# Nanobody designs against an Rrf2 family transcriptional regulator

The target was an Rrf2 family transcriptional regulator from Flammeovirgaceae; proteins of this family bind DNA to control genes. The binder was a nanobody, a single antibody domain that makes contact mainly through three loops, CDR1 to CDR3. Both chains are numbered sequentially from their first residue, so nanobody numbers here do not follow an antibody scheme.

Target sequence: MKSSKFIVATHLMTILALNQGKKVTSAEIAWSINTNPVLVRKLISLLKKRNLVVSEVGADGGNKLAKKAFEITLLDIYNAIESGAVFQKPYGKINIECVIARNIMPVLDHHFNKAQLAMLGELSKTSLQTVSLEIIQSEKLKMR

Starting nanobody: EVQLVESGGGLVQAGGSLRLSCVASGIISSGTLMAWYRQPPGNERDWVATILYNYLEYADSVKGRFTVSRDNAKNTLYLQMNSLEPEDTATYYCWDSLREIWGQGTLVTVSS

Computed backbone of the complex, before any changes:
Amino acid sequence: MKSSKFIVATHLMTILALNQGKKVTSAEIAWSINTNPVLVRKLISLLKKRNLVVSEVGADGGNKLAKKAFEITLLDIYNAIESGAVFQKPYGKINIECVIARNIMPVLDHHFNKAQLAMLGELSKTSLQTVSLEIIQSEKLKMR
Amino acid sequence: EVQLVESGGGLVQAGGSLRLSCVASGIISSGTLMAWYRQPPGNERDWVATILYNYLEYADSVKGRFTVSRDNAKNTLYLQMNSLEPEDTATYYCWDSLREIWGQGTLVTVSS
């Protein structure tokens, strides 16, 4: 089962994007998300491995984007945080006496692969900059 | 009940400068979108500037002349207005997106 880590990581990345290159501490990020700094540091570690975030330690330390927000897609964040196939395959031995049991996975693999590629394709179309601007616009609509 | 109070308006000659303040009676954080709007005499309220964290955005008509900033320790939003033109004459309002409230406004008059 997939966790909410993708959404939390996207929230984290949006904070960095809206800070326009100014470093942001893990504590400030944790406050915005309303979570503990330990989880934030774990997610930052994953994002750093994919060159999406850079960090500095010390009193003047913090986190910022490694690339421009328009160069980062939701797919980039997804790949940094999530692993494995969207659809989990069952474990254990197949009942070869059951026609359905011995055929269900080969038949579904094609359909599941297409569904997964479609999902990844859609995530690749949306930049972090677009997400950030949409959040600003949504907040502005409250002015009414 | 949080309230916003604008100040710093007045009469200024074209080319002059003013700094507007918007003081909140409650806490302002960097994660709150704040904005300045203005209402020219006899017209509707127009957006002027937005601030969220360090993201700053300006209407084309004021870009390069106006600067929005905030001092969270003082719960205050600022608008620095330079190179003022008669077309900048309006009542200026601040807006707090979290609470969806407006201030009472401060009048700026720019004479030729």

The structures were computed, and so were the binding effects, which may turn out to be wrong.

In the starting design, CDR2 did much of the work. Tyr53, Asn54 and Tyr55 lay over target residues Ile15, Leu18, Asn19 and Lys22, with Tyr55 also reaching Leu133 and Ile136. Next to them, Glu57 formed a salt bridge with target Lys140. CDR3 covered the end of the target chain: Trp95 packed against Lys142 and Met143, Ser97 bonded to Glu139, and Glu100 lay against Lys142. Leu33 of CDR1 touched target Ile136 and Glu139, while framework residues Tyr37 and Trp102 rested on Met143.

Each design below was made from the parent, meaning the best design up to that point, and was compared with it.

## 1. Y53W

This substitution replaced one CDR2 aromatic with a larger one. Tyr53 packed against target Ile15, Leu18 and Asn19 and hydrogen-bonded to target Ser32.

The design was expected to be a stronger binder than the starting nanobody, and it became the parent. In the model, Trp53 kept the packing and extended it to target Glu28, Trp31 and Ser32, though the hydrogen bond was gone. The larger aromatic surface probably more than made up for that loss.

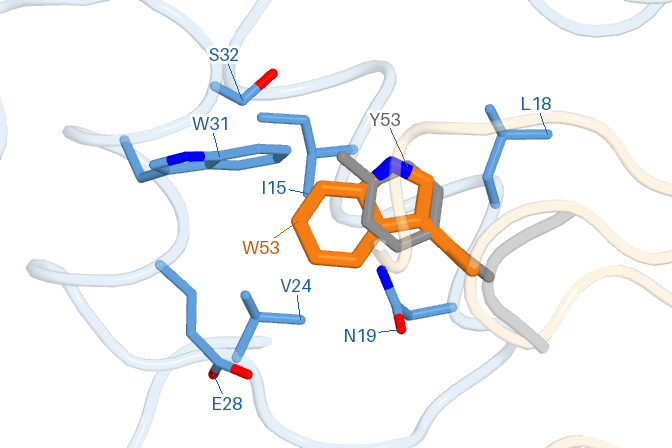
Close-up of Y53W with target residues Ile15, Leu18, Asn19, Val24, Glu28, Trp31 and Ser32; the old side chain is gray, the new one orange and the target's residues blue. In every panel, a dashed line is a polar contact in that particular model; some don't hold up in repeat predictions, and the text doesn't count them.

## 2. N54R

Next to Trp53, Asn54 paired backbone to backbone with target Leu18, hydrogen-bonded to target Asn19 and packed on Asn19 and Lys22. The substitution put a long, positively charged side chain there.

Predicted binding was about the same, so the parent stayed as it was. Arg54 reproduced all of these contacts, and nanobody Glu100 gained a salt bridge with target Lys142. One possible reading is that the positive charge near target Lys22 offset any benefit from the longer side chain.

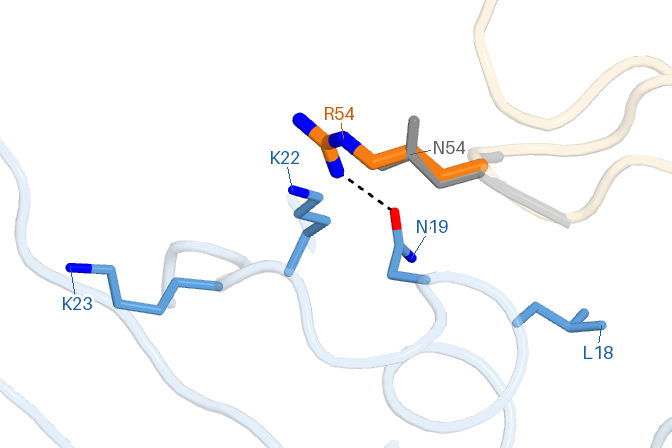
Close-up of N54R with target residues Leu18, Asn19, Lys22 and Lys23.

## 3. Y55G

Tyr55 of CDR2 shared a backbone pairing with target Leu18, and its ring packed on target Leu18, Leu133 and Ile136. Glycine removed the whole side chain.

This design was expected to be a much weaker binder, and it was dropped. The model gave no placement that could be trusted, so its contacts cannot be described. The loss of the aromatic ring from a greasy patch of the target is the likely cause.

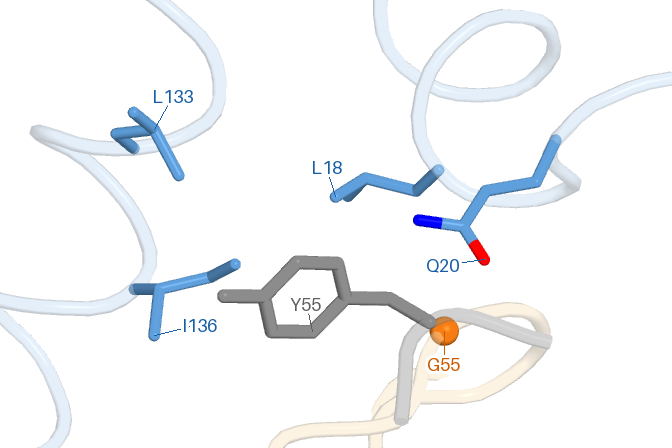
Close-up of Y55G, laid onto the earlier design's pose, with target residues Leu18, Gln20, Leu133 and Ile136.

## 4. W53I

Here the Trp53 of the parent, which covered target Ile15, Leu18, Asn19, Glu28, Trp31 and Ser32, was exchanged for isoleucine, which is also hydrophobic but smaller and not aromatic.

The outcome was a much weaker predicted binder, and Trp53 was kept. No reliable arrangement of the complex emerged. Hydrophobic character alone was apparently not enough at this position, where a broad aromatic side chain had spanned several target residues.

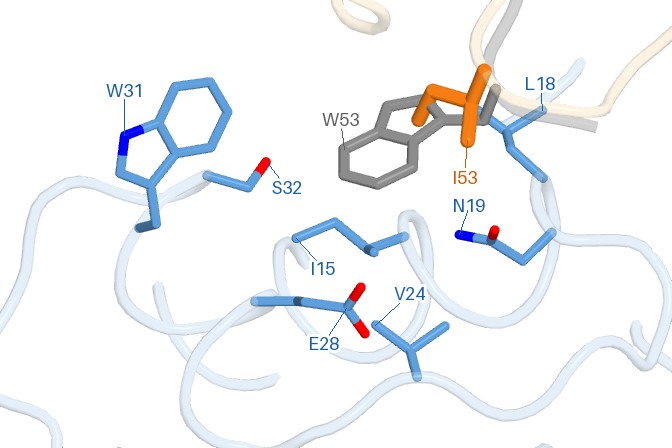
Close-up of W53I with target residues Ile15, Leu18, Asn19, Val24, Glu28, Trp31 and Ser32.

## 5. S97H

In CDR3, Ser97 hydrogen-bonded to target Glu139 and packed on it, while its backbone bonded to target Lys142. Histidine brought a larger, ring-shaped side chain.

The parent was retained, because the histidine design was expected to be a much weaker binder. Its pose was too uncertain to read. Histidine can form hydrogen bonds too, so its bulk may have been the difficulty, but the contacts cannot confirm this.

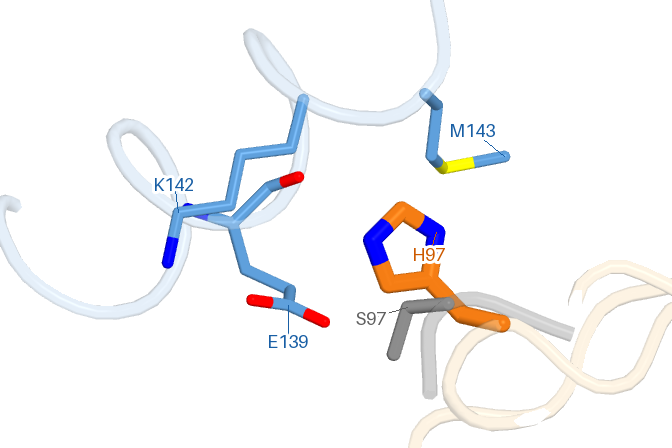
Close-up of S97H with target residues Glu139, Lys142 and Met143.

## 6. N54H/L98P/E100K

Three substitutions were made together. Asn54 held target Leu18, Asn19 and Lys22 as before; Leu98 of CDR3 made only marginal contact with target Glu139 and Lys142; and Glu100 packed on target Lys142.

As a set, they were expected to give a much weaker binder, and none was carried forward. The model did not settle on a dependable pose. E100K placed a positive charge near target Lys142, which could have caused repulsion, but the three changes were never separated and the loss cannot be assigned to any one of them.

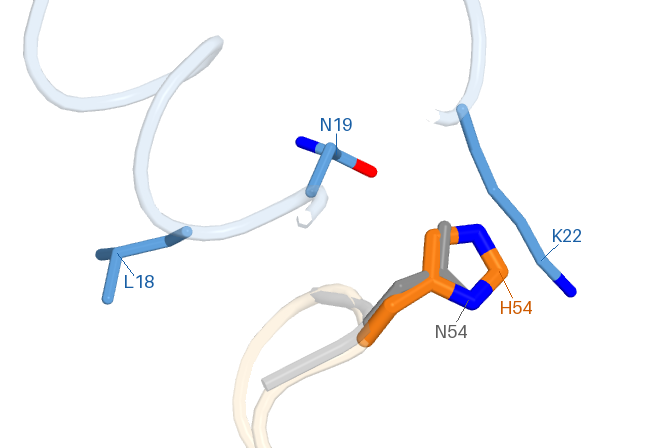
Close-up of N54H with target residues Leu18, Asn19 and Lys22.

## 7. T50L

Thr50, at the start of CDR2, packed on target Lys140. Leucine replaced this small, partly polar side chain with a larger, fully hydrophobic one.

With this single change the design was expected to be a much stronger binder, and it became the new parent. Leu50 still packed on target Lys140 and now reached Met143 as well. Framework residue Trp47 also gained contact with Met143, while Leu33 lost its contact with target Ile136. A larger nonpolar surface beside methionine probably explains the gain.

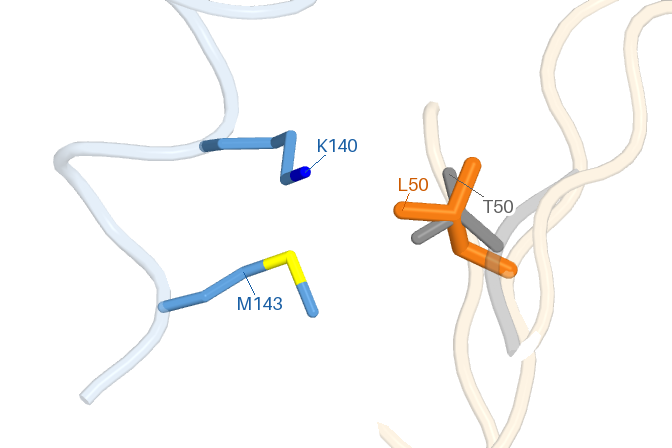
Close-up of T50L with target residues Lys140 and Met143.

## 8. Y55T

Position 55 was tested again, this time with threonine. In the new parent, Tyr55 kept its backbone pairing with target Leu18 and packed on Leu18 and Ile136.

The threonine design was expected to be a much weaker binder, so Tyr55 stayed. Thr55 kept the backbone pairing and even added hydrogen bonds, from its side chain to the backbone of target Leu18 and to Gln20. Yet it lost Ile136, and elsewhere Trp47 and Leu50 both lost Met143. The added polar bonds seemingly could not replace the aromatic surface.

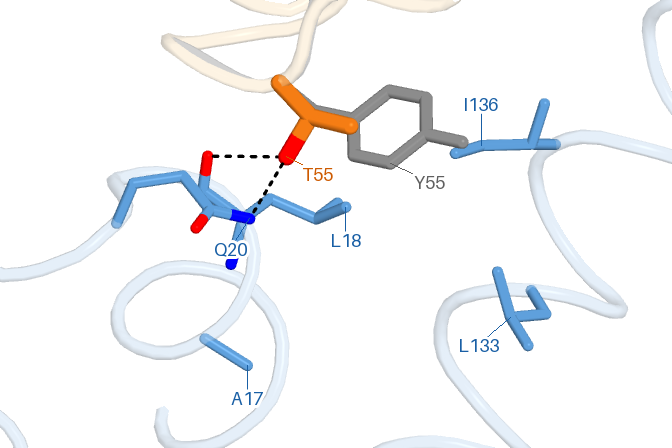
Close-up of Y55T with target residues Ala17, Leu18, Gln20, Leu133 and Ile136.

## 9. W53Y

This substitution restored the original tyrosine at position 53, now alongside Leu50. Trp53 packed on target Ile15, Leu18, Asn19, Trp31 and Ser32.

Reverting was expected to give a weaker binder, and tryptophan was retained. Tyr53 still covered target Ile15, Leu18 and Asn19 but no longer touched Trp31 or Ser32. The smaller ring's shorter reach is a plausible reason.

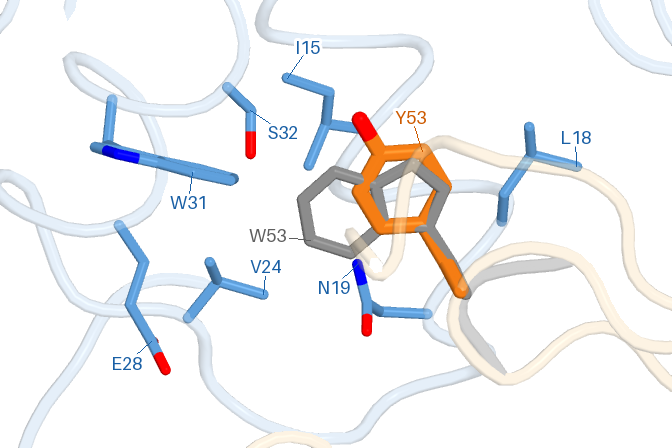
Close-up of W53Y with target residues Ile15, Leu18, Asn19, Val24, Glu28, Trp31 and Ser32.

## 10. L50R

Leu50 packed on target Lys140 and Met143. Arginine kept the length but added a positive charge.

The result was a much weaker predicted binder, and the parent did not change. No trustworthy pose was obtained. Placing arginine close to target Lys140 probably set two positive charges against each other, and it also gave up a purely nonpolar side chain near Met143.

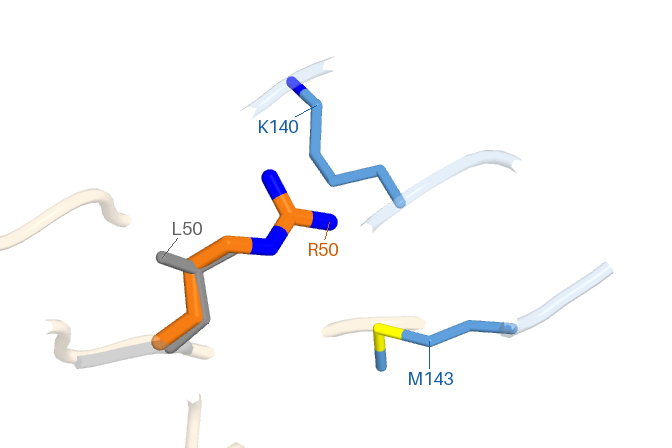
Close-up of L50R with target residues Lys140 and Met143.

## 11. S29R/S97N/E100Q

This design combined one CDR1 substitution with two in CDR3. Ser29 packed on target Trp31. Ser97 bonded to target Glu139 through its side chain and to Lys142 through its backbone, and Glu100 packed on Lys142.

Together, the three were expected to make a stronger binder, and all were carried into the new parent. Arg29 stayed on target Trp31. Asn97 hydrogen-bonded to both the side chain and the backbone of Glu139 and packed on Lys142 and Met143, while Gln100 bonded to the backbone of Lys142. Trp95 moved its packing from Lys142 to Arg144, which Tyr37 also touched. The extra hydrogen bonds may have helped, but this design alone could not show which substitution mattered.

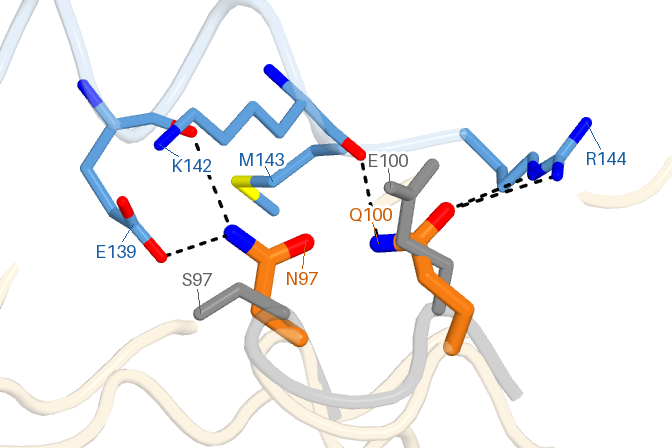
Close-up of S97N/E100Q with target residues Glu139, Lys142, Met143 and Arg144.

## 12. N97G

Asn97 of the parent held target Glu139 with two kinds of hydrogen bond and packed on Lys142 and Met143. Glycine deleted that side chain while leaving Arg29 and Gln100 in place.

The glycine design was expected to be a weaker binder and was set aside. Gly97 had no lasting contact with the target, and Gln100 lost its bond to the backbone of Lys142. Losing the polar side chain that held Glu139 is the simplest explanation.

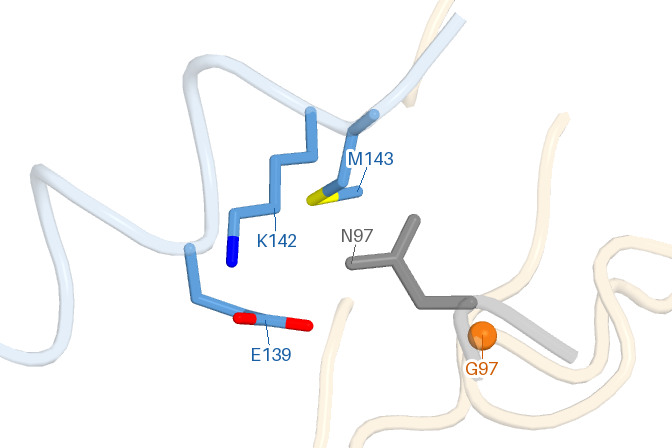
Close-up of N97G with target residues Glu139, Lys142 and Met143.

## 13. N97S

Serine, the original residue, was then put back at position 97, in place of the asparagine that bridged target Glu139, Lys142 and Met143.

This was expected to be a much weaker binder, so Asn97 remained. Ser97 still hydrogen-bonded to target Glu139 and packed on it, but the bond to the Glu139 backbone and the packing on Lys142 and Met143 were gone. So was Gln100's bond to Lys142. The shorter side chain probably reached too little. Why serine fared worse than glycine is not explained by the contacts.

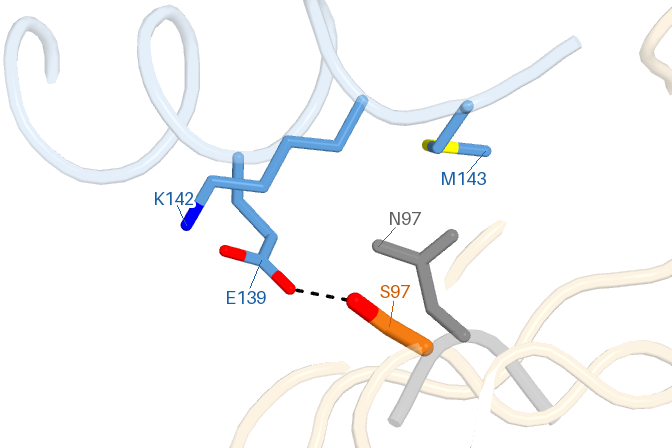
Close-up of N97S with target residues Glu139, Lys142 and Met143.

## 14. N97W

The same asparagine, with its bonds to target Glu139 and its packing on Lys142 and Met143, was next replaced by tryptophan, a far larger aromatic.

Again the design was expected to be a much weaker binder, and the parent stood. Trp97 bonded to and packed on target Glu139 but lost the rest of Asn97's contacts. Tyr37 also lost its packing and its hydrogen bond to Arg144. Trp53 gained Val24 and Glu28, to no evident benefit. The bulk of tryptophan may have disturbed the neighboring contacts.

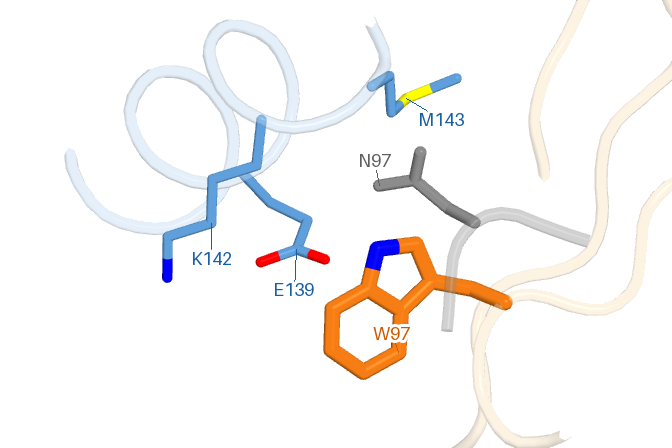
Close-up of N97W with target residues Glu139, Lys142 and Met143.

## 15. G31D

Gly31 of CDR1 came only marginally near target Trp31. Aspartate gave this position a charged side chain able to hydrogen-bond.

No real change in binding was predicted, and Gly31 was kept. Asp31 did form a hydrogen bond with target Ser32 and packed on it, and Leu52 gained Ile136, but Trp102 lost its contact with Arg144. The new contacts may simply have been balanced by that loss.

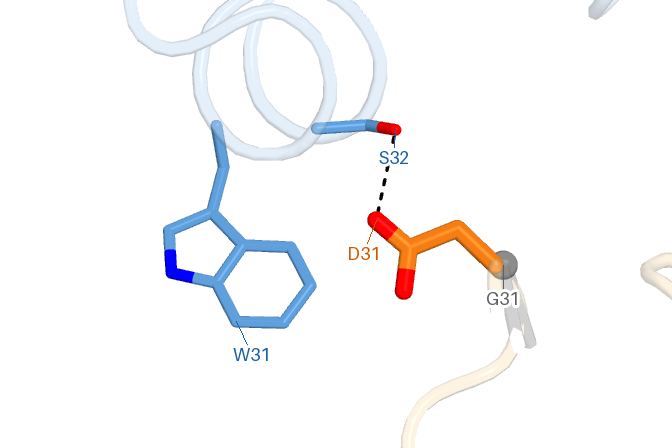
Close-up of G31D with target residues Trp31 and Ser32.

## 16. L50M

Methionine replaced Leu50, which packed on target Lys140 and Met143. Both side chains are hydrophobic and similar in size.

The two designs were expected to bind about equally well, and the parent was left unchanged. Met50 packed on Lys140 but not on Met143. Their similar nonpolar character probably accounts for the small difference.

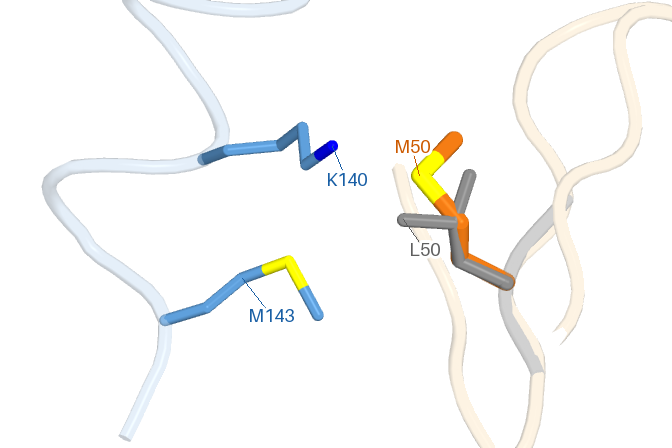
Close-up of L50M with target residues Lys140 and Met143.

## 17. Y55W

Tyr55, paired with the backbone of target Leu18 and packed on Leu18 and Ile136, was exchanged for the larger aromatic tryptophan.

Predicted binding was again level with the parent, which kept Tyr55. Trp55 preserved the backbone pairing and added packing on target Gln20 and Leu133. An aromatic ring seems to be what this position needs, with extra size bringing no clear gain.

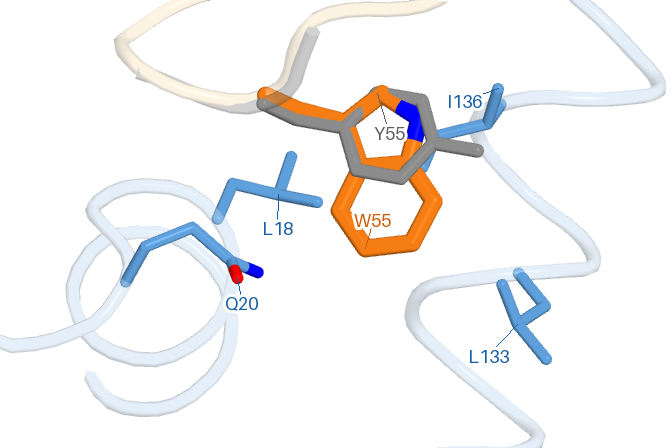
Close-up of Y55W with target residues Leu18, Gln20, Leu133 and Ile136.

## 18. R29V/L33E/A35P

The last design changed three CDR1 residues. Arg29 packed on target Trp31, Leu33 on Glu139 and Met143, and Ala35 was only just within reach of Met143.

It was expected to be a much weaker binder, and none of the three was adopted. Val29 had no steady contact, Glu33 sat near target Glu139, and Pro35 packed on Met143. Tyr37 lost Arg144, and Leu50 lost Met143. Repulsion between the two glutamates is a likely contributor, but the separate effects remain unknown.

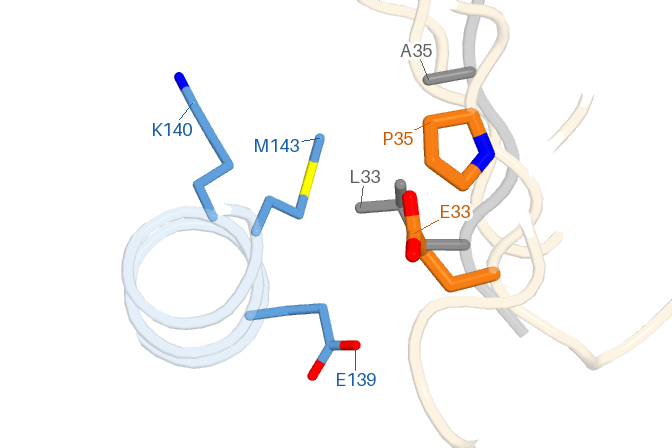
Close-up of L33E/A35P with target residues Glu139, Lys140 and Met143.

## The best design

The best design was the parent from design 11, carrying S29R, T50L, Y53W, S97N and E100Q. It was expected to be a much stronger binder than the starting nanobody, and its modelled interface was confident.

Final nanobody: EVQLVESGGGLVQAGGSLRLSCVASGIIRSGTLMAWYRQPPGNERDWVALILWNYLEYADSVKGRFTVSRDNAKNTLYLQMNSLEPEDTATYYCWDNLRQIWGQGTLVTVSS

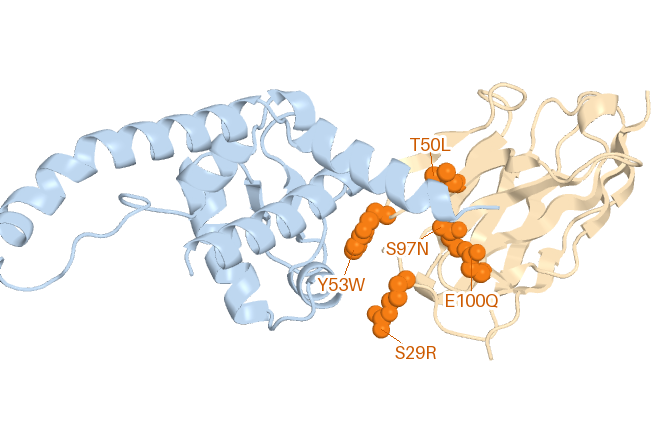
The whole final complex, with the target pale blue, the nanobody pale orange and the side chains that differ from the start shown as orange spheres.

## What this target wants from a binder

The predictions favor a CDR2 built on broad, nonpolar contact. Position 53 should carry tryptophan over target Ile15, Leu18 and Asn19; tyrosine was predicted to be weaker and isoleucine much weaker. Position 55 needs an aromatic ring near Leu18 and Ile136. Tyrosine and tryptophan were level there, while glycine and threonine both failed badly in the predictions, even though threonine kept the backbone pairing.

Position 50, beside target Lys140 and Met143, favors an uncharged, hydrophobic side chain. Leucine and methionine were nearly equal, threonine was much poorer and arginine is best avoided. Position 54 looked more tolerant, since asparagine and arginine came out alike; histidine was tried there only in a combination that failed.

In CDR3, position 97 favors asparagine, which can hold target Glu139 while touching Lys142 and Met143. With Arg29 and Gln100 present, glycine, serine and tryptophan were all predicted to be weaker; histidine also failed in an earlier parent. The individual value of Arg29 and Gln100 was never isolated.

Charge deserves care across the site. Glu57 makes a salt bridge with target Lys140, whereas a positive charge at position 50, near that same lysine, went with a large predicted loss. A negative charge at position 33, facing target Glu139, is also a doubtful choice, though it was tested only alongside other changes. Finally, an added contact is no guarantee of a gain: Asp31, Thr55 and Trp55 all made new ones without any predicted improvement.